Student: The target is a SigE family RNA polymerase sigma factor from Catenulisporales, possibly just one domain of it.

Target sequence: MHDEDKSDFEQFMAARWQPLVRAAYVLTGNQQDAEDIAQTALTNAYSAWPRIRKADDVTVYVHRILINVFRTARRRRRVLEVLTSAVPERRSTAASAASESLHDRDEVAQALAQLAPRQRAVIVLRYLEDLTEAQTAAVLGCSVGTVKSQASKALAKLRTLHPEVSPEVSPIPVRPHAEPREQVAR

Starting minibinder sequence: GVEPYRRERRSIVAHAKTPEEAFQRLLFLHVQTQLAYRAAPPGEKPGYRELLAAIKQGKHEAQARM

Structure prediction before any mutation:
């Protein structure tokens, strides 16, 4: 990679680290996994940087990398669980994950963890990352119709499971000391 | 080999003037080291894994100070 390309990538990397970690955290529910995914996404972006710089939609390209890394990590985790080999980060990150859970102001992230992975990805891309339906479809490799239907199903499930939280109205937690259910209507 | 990346990590830790600088330099070093790890022969991979863990820890320490 040429020196000009390295400088451009370093600026991109500095700007994108926190948003990528945030998106990955909502996808995985685990801070250590989220950082690993964001780091791998940045490494893959560096390898692809000449193509990313020329892309018609840099946002789509970058989020596609993120989603692919997440999908690969999830597949690999399922394989390890079948083989009964413990994932090392589970033990070493258990204290870190417990600490993150104790400070968890991310009721939205916990609610989203109850969605199927495709539905969770649609919600993250559409409402957390503010991608359009078309951009989300391009990132996920599906139709806009699929994005619309998955978003609708995800929002309905969220209203059922967490009626005090709505990504469309208020993605932040409802008042923690007063949690009346049924405040969020369908 | 892995030693140039080890030297760079030590240099960043010793000489970065702010936690923000340390974090940014370690983040880029992590990218470079991860690519080198992917290309490394199997006999060298344990050294890279050890260094990647150290870089990750350094990033956490810098981030906590920011």

Tutor: All structures and binding effects discussed here are computed predictions, not measurements.

Student: Should the binder change Arg38Tyr be considered a gain-of-binding variant?

Tutor: No, it is predicted to lose a great deal of binding. Arg38, on the binder's second helix, hydrogen-bonds to target Asn44, whereas the tyrosine candidate has no reliable binding mode. A rigid ring may be a poor substitute for arginine's flexible reach.

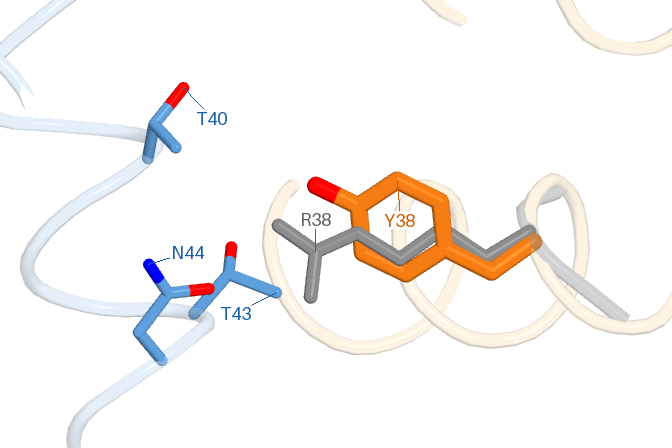
Arg38Tyr overlaid on the earlier pose, with the old side chain gray, the new one orange, and target Thr40, Thr43 and Asn44 blue. Here and below, any dashes link polar atoms that lie close in one sampled model; some don't hold up in repeat predictions, and the text doesn't count them.

Student: Should Arg38Met be avoided?

Tutor: Yes, predicted binding drops sharply, and the candidate cannot be placed with confidence. Methionine is long and flexible but lacks arginine's charge and hydrogen-bond donors, so reach alone seems insufficient beside target Asn44.

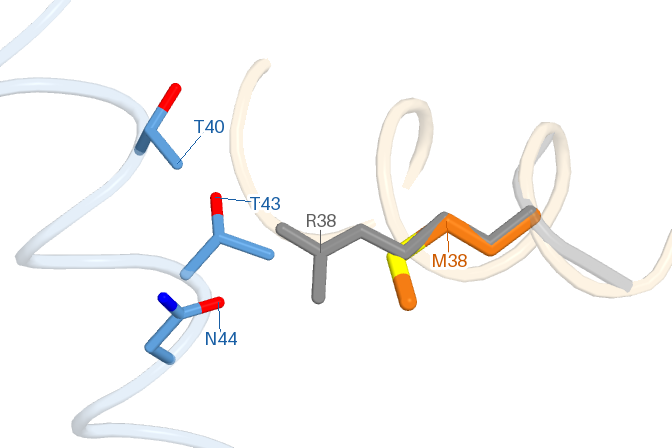
Arg38Met overlaid on the earlier pose, near target Thr40, Thr43 and Asn44.

Student: True or false: relative to the starting design, Arg10Glu would favor binding.

Tutor: True, according to the predictions. This position on the binder's first helix makes no lasting target contact with either side chain, so contacts don't explain the gain. The candidate becomes the reference, the design that further changes build on and are compared with.

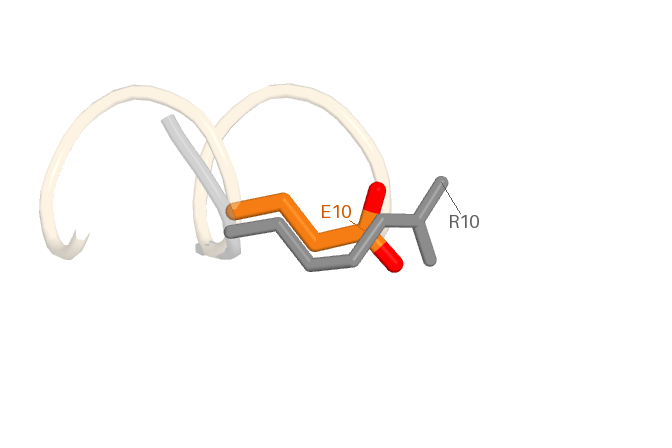
Arg10Glu on the binder, with no target residue close enough to show.

Student: Compared with that reference, does the Gln32Trp version have improved binding?

Tutor: No, predicted binding declines steeply. Gln32, on the binder's second helix, only grazes target Lys6. Tryptophan lies against target Lys6, Phe9, Glu10 and Tyr46 and hydrogen-bonds to that glutamate. However, binder Phe28 loses target Lys6 and Tyr46, and binder Leu27 loses target Met13. Both find other contacts, but the new ring may be displacing more useful packing.

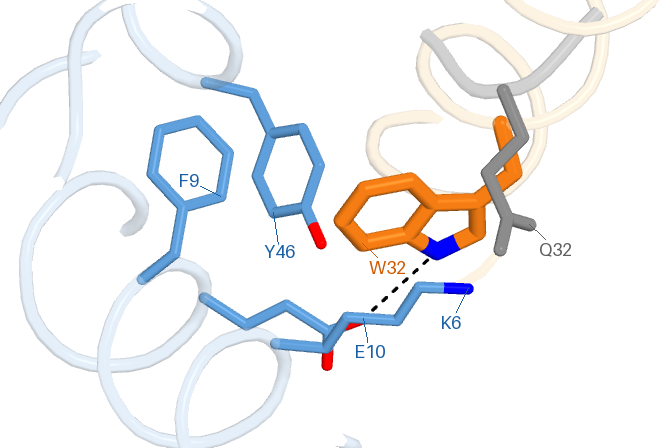
Gln32Trp with target Lys6, Phe9, Glu10 and Tyr46.

Student: Is Arg38His tolerated without loss of affinity?

Tutor: No, the expected loss is large, and no convincing complex emerges. Histidine can form hydrogen bonds, but it is shorter than arginine and mostly uncharged, so it may fail to replace the link to target Asn44.

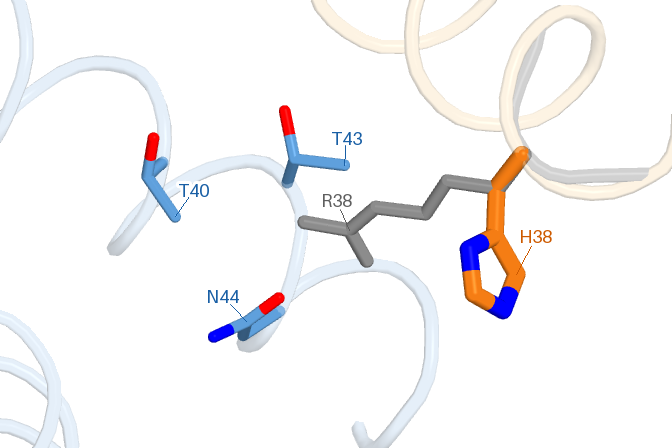
Arg38His overlaid on the earlier pose, near target Thr40, Thr43 and Asn44.

Student: Does Leu35Trp count as a gain-of-binding change?

Tutor: No, modelled binding is much weaker. Leu35, on the binder's second helix, rests against target Thr43 and Tyr46, while the tryptophan candidate has no dependable pose. The double ring is plausibly too large for this spot between helices.

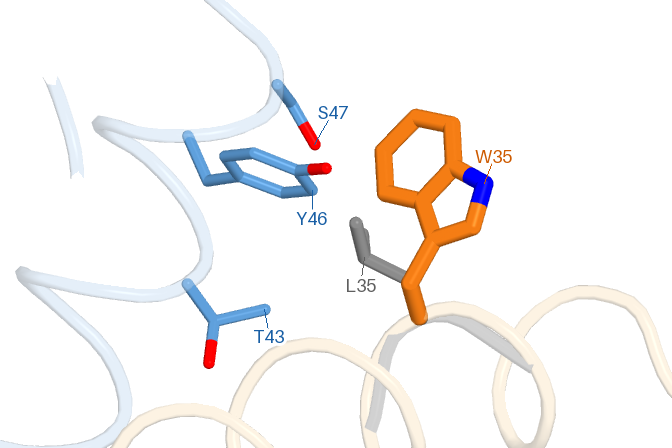
Leu35Trp overlaid on the earlier pose, near target Thr43, Tyr46 and Ser47.

Student: Is Leu27Phe a change to avoid?

Tutor: Yes, predicted binding falls a long way. Leu27, also on the binder's second helix, meets a hydrophobic patch of target Met13, Trp17 and Leu42. Phenylalanine seems a chemical match, yet the candidate's placement becomes uncertain, which suggests limited room.

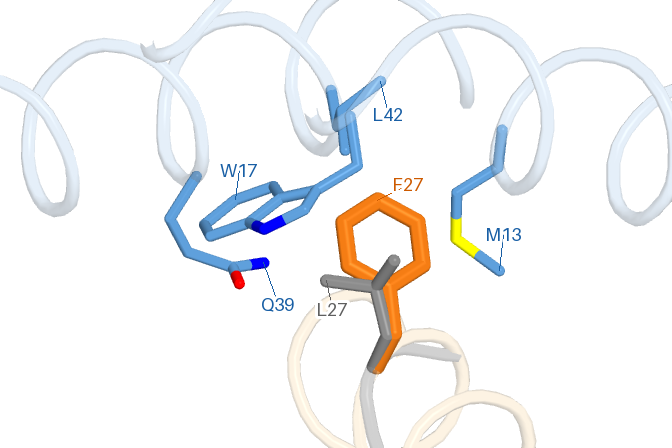
Leu27Phe overlaid on the earlier pose, near target Met13, Trp17, Gln39 and Leu42.

Student: True or false: Leu27Asn would favor binding over the reference.

Tutor: True, and the predicted gain is large. Asparagine keeps target Met13 and Trp17 but lets go of Leu42. Binder Val31 now reaches target Met13, binder Gln32 meets target Tyr46, and binder Leu35 trades target Thr43 for Ser47. Binder His60 loses its hydrogen bond to target Glu35. Perhaps the smaller side chain lets the helix settle more favorably. This candidate is the new reference.

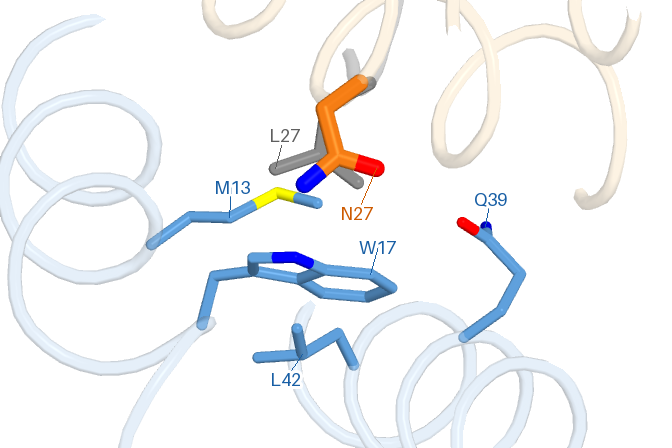
Leu27Asn with target Met13, Trp17, Gln39 and Leu42.

Student: Does the Val31Glu version improve on it?

Tutor: No, computed binding declines heavily. Val31 sits in the middle of the binder's second helix, among target Met13, Leu42, Thr43 and Tyr46. With glutamate there is no trustworthy pose, probably because burying a charge in such nonpolar surroundings is costly.

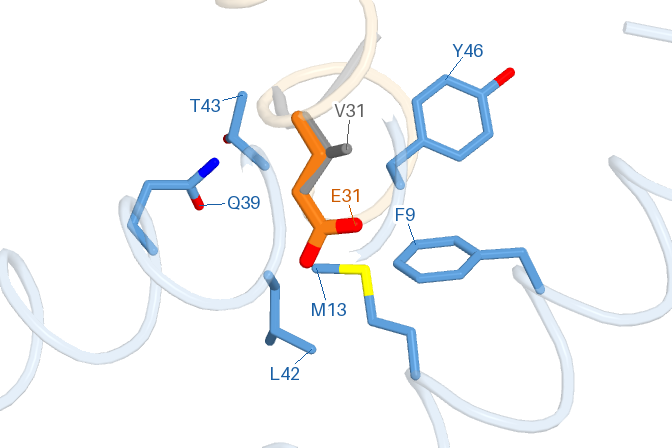
Val31Glu overlaid on the earlier pose, near target Phe9, Met13, Gln39, Leu42, Thr43 and Tyr46.

Student: Is Arg25Lys tolerated without loss of affinity?

Tutor: Yes, and predicted affinity even improves. Arg25, on the binder's second helix, scarcely reaches target Glu10, whereas lysine forms a salt bridge with it. Binder Lys56 loses its bridge to target Asp36. Both side chains at 25 are positive, so lysine's advantage may be geometric. The reference now carries Arg10Glu, Leu27Asn and Arg25Lys.

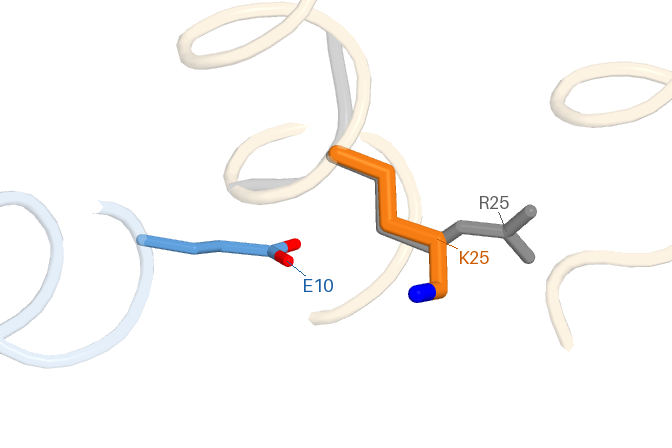
Arg25Lys with target Glu10.

Student: Should Asn27Ile be considered a gain-of-binding variant?

Tutor: No, it is expected to lose much binding. Isoleucine keeps target Met13 and Trp17 and adds a backbone hydrogen bond to target Gln39. But the contacts of binder Lys25 with target Glu10, binder Val31 with target Met13, and binder Gln32 with target Tyr46 disappear. Several older contacts return, suggesting that a bulkier hydrophobic residue pushes the binder back toward its earlier seating.

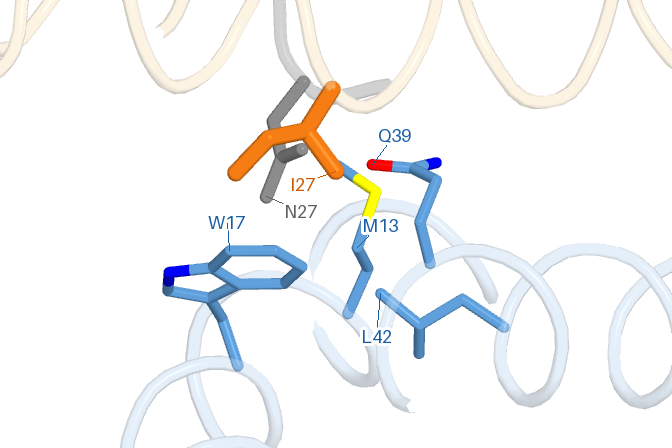
Asn27Ile with target Met13, Trp17, Gln39 and Leu42.

Student: Should Arg38Asp be avoided?

Tutor: Yes, the modelled drop is severe. In the reference, binder Arg38 lies against target Thr43 as well as bonding to Asn44. Aspartate, short and negative, holds no stable target contact. Together with tyrosine, methionine and histidine, this points to a need for length combined with a positive, hydrogen-donating tip.

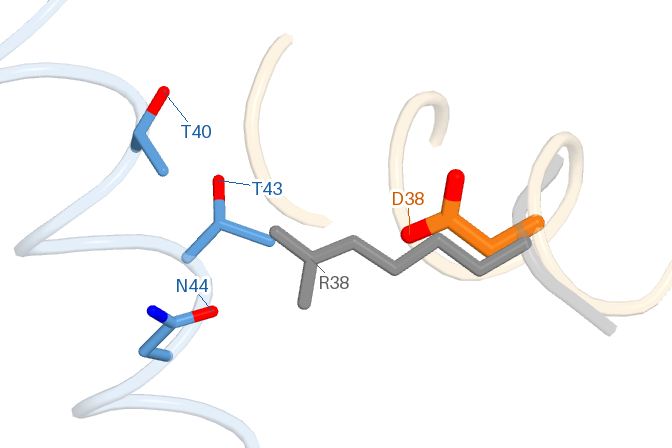
Arg38Asp with target Thr40, Thr43 and Asn44.

Student: True or false: Phe28Tyr would favor binding relative to the reference.

Tutor: False; predicted binding is about the same, so the reference stays. On the binder's second helix, either ring covers target Phe9, Glu10, Met13 and Tyr46, though tyrosine misses Lys6. Other contacts shuffle: binder Lys25 loses its salt bridge, for example, while binder Lys56 regains one. Preserving the aromatic packing may be what counts.

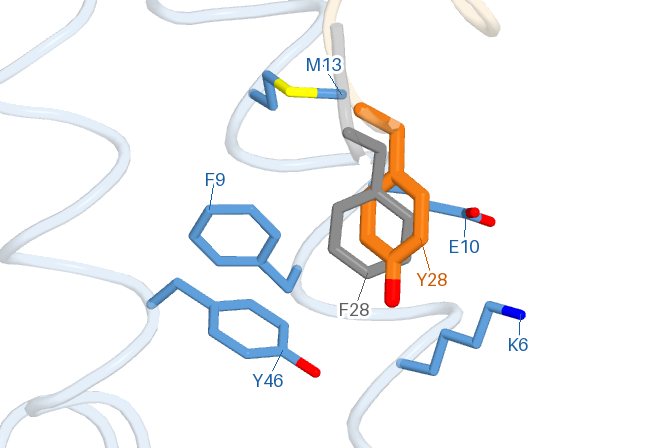
Phe28Tyr with target Lys6, Phe9, Glu10, Met13 and Tyr46.

Student: Against the reference, does the Lys25Leu version bind better?

Tutor: No, it is predicted to bind far worse. Uncharged leucine cannot form the salt bridge and only brushes target Glu10. Binder Lys56 and His60 recover their links to target Asp36 and Glu35, apparently without compensating. A positive side chain seems better suited to this acidic neighbor.

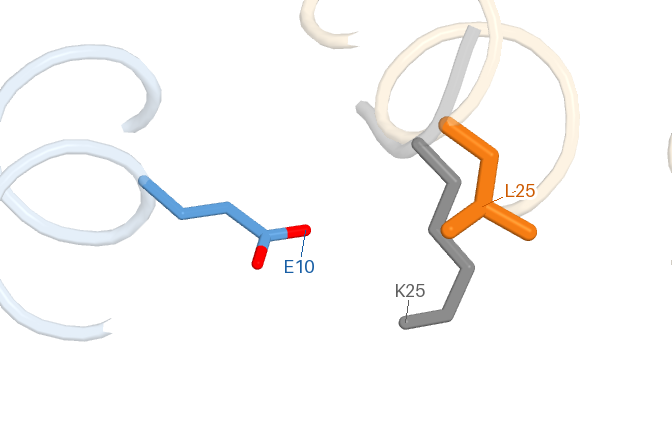
Lys25Leu with target Glu10.

Student: Can the binder take Gln32Tyr without losing affinity?

Tutor: No, computed affinity falls greatly. Tyrosine keeps glutamine's contact with target Tyr46, adds target Lys6 and Glu10, and hydrogen-bonds to the latter. Meanwhile binder Phe28 loses target Lys6 and Tyr46, and binder Lys25 loses its salt bridge. As with tryptophan, the ring appears to compete with its neighbors for the same surface.

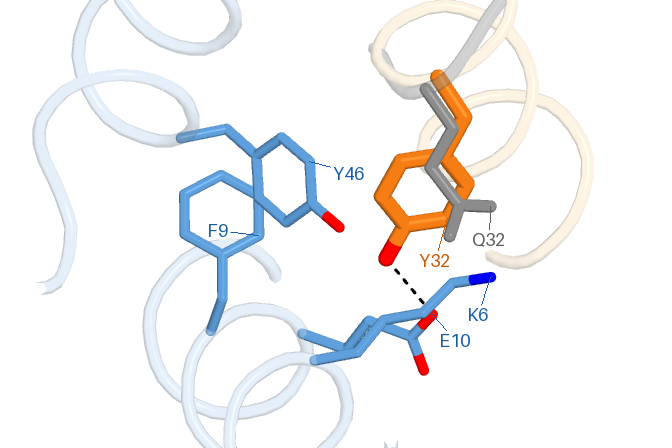
Gln32Tyr with target Lys6, Phe9, Glu10 and Tyr46.

Student: Is Lys59Arg a gain-of-binding change?

Tutor: No, it is neutral in the predictions and is not kept. From the binder's third helix, both side chains hydrogen-bond to target Gln39, so either long donor seems adequate. The bridge from binder Lys56 to target Asp36 returns without evident benefit.

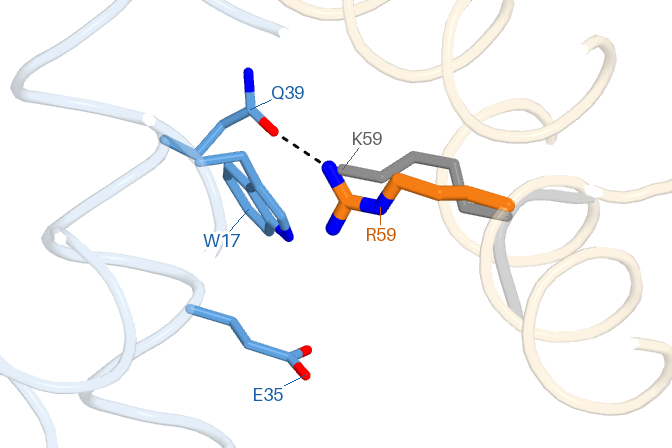
Lys59Arg with target Trp17, Glu35 and Gln39.

Student: Should Lys56Arg be avoided?

Tutor: Not necessarily; expected binding is essentially unchanged, and the reference stands. Lys56, on the binder's third helix, now hardly meets target Asp36, and arginine makes no persistent contact. There is probably little to lose here.

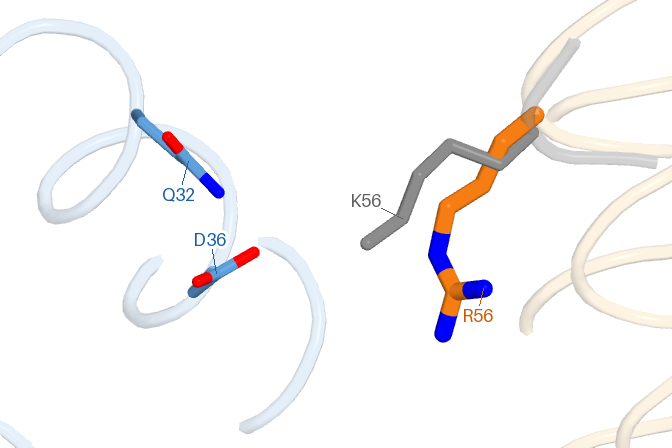
Lys56Arg on the binder, with the target's Gln32 and Asp36.

Student: True or false: the binder change Gln32Val would favor binding.

Tutor: False; it is predicted to disfavor binding strongly. Glutamine rests on target Tyr46, while the valine candidate has no credible pose. Excess bulk therefore cannot explain every loss at this position. Valine is short, branched and less favorable in helices, so glutamine's slim, flexible, polar shape may suit the site better than valine or either ring.

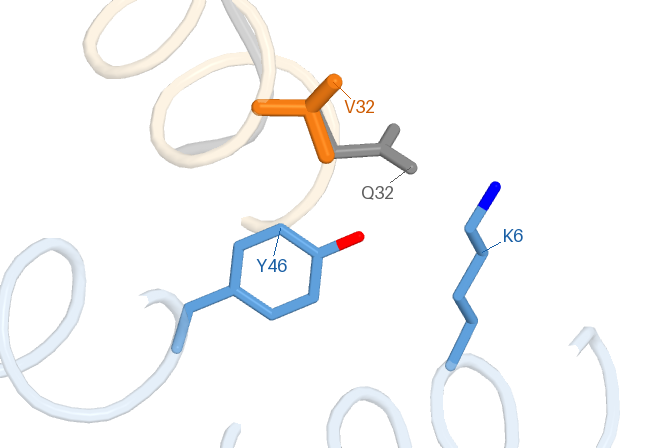
Gln32Val overlaid on the earlier pose, near target Lys6 and Tyr46.

Student: Which design is best overall?

Tutor: The one carrying Arg10Glu, Arg25Lys and Leu27Asn. It has a confidently modelled interface and far better predicted binding than the start.

Final sequence: GVEPYRRERESIVAHAKTPEEAFQKLNFLHVQTQLAYRAAPPGEKPGYRELLAAIKQGKHEAQARM

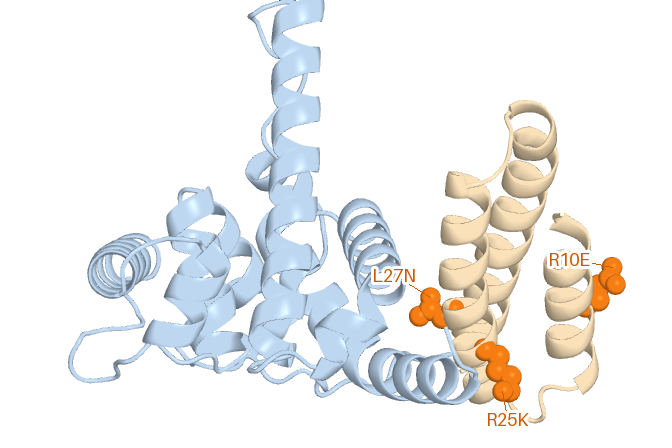
The final complex, with the target pale blue, the binder pale orange, and side chains that differ from the start as orange spheres.

Student: What does this target want from a binder?

Tutor: The predictions favor an interface carried mainly by the binder's second helix. Its center is nonpolar: phenylalanine or tyrosine at 28 over target Phe9, Met13 and Tyr46, a compact valine at 31, and leucine at 35 beside target Tyr46 and Ser47. At 27, against target Met13 and Trp17, they prefer small, polar asparagine to the larger hydrophobic residues tried.

Around that center, they favor lysine at 25 for target Glu10, glutamine at 32 for target Tyr46, and arginine at 38 for target Thr43 and Asn44. Lysine or arginine at 59 serves target Gln39, and glutamate at binder position 10 helps for reasons the contacts don't reveal. Binder Phe23, His30 and Gln34 contact target Trp17, Gln39 and Thr43 respectively, but alternatives there are untested.

The predictions argue against aromatic rings at 27, 32 and 35, isoleucine at 27, valine at 32, a negative charge at 31, leucine at 25, and every tested replacement of Arg38. They give no reward for extra contacts that come at the expense of a neighbor's fit.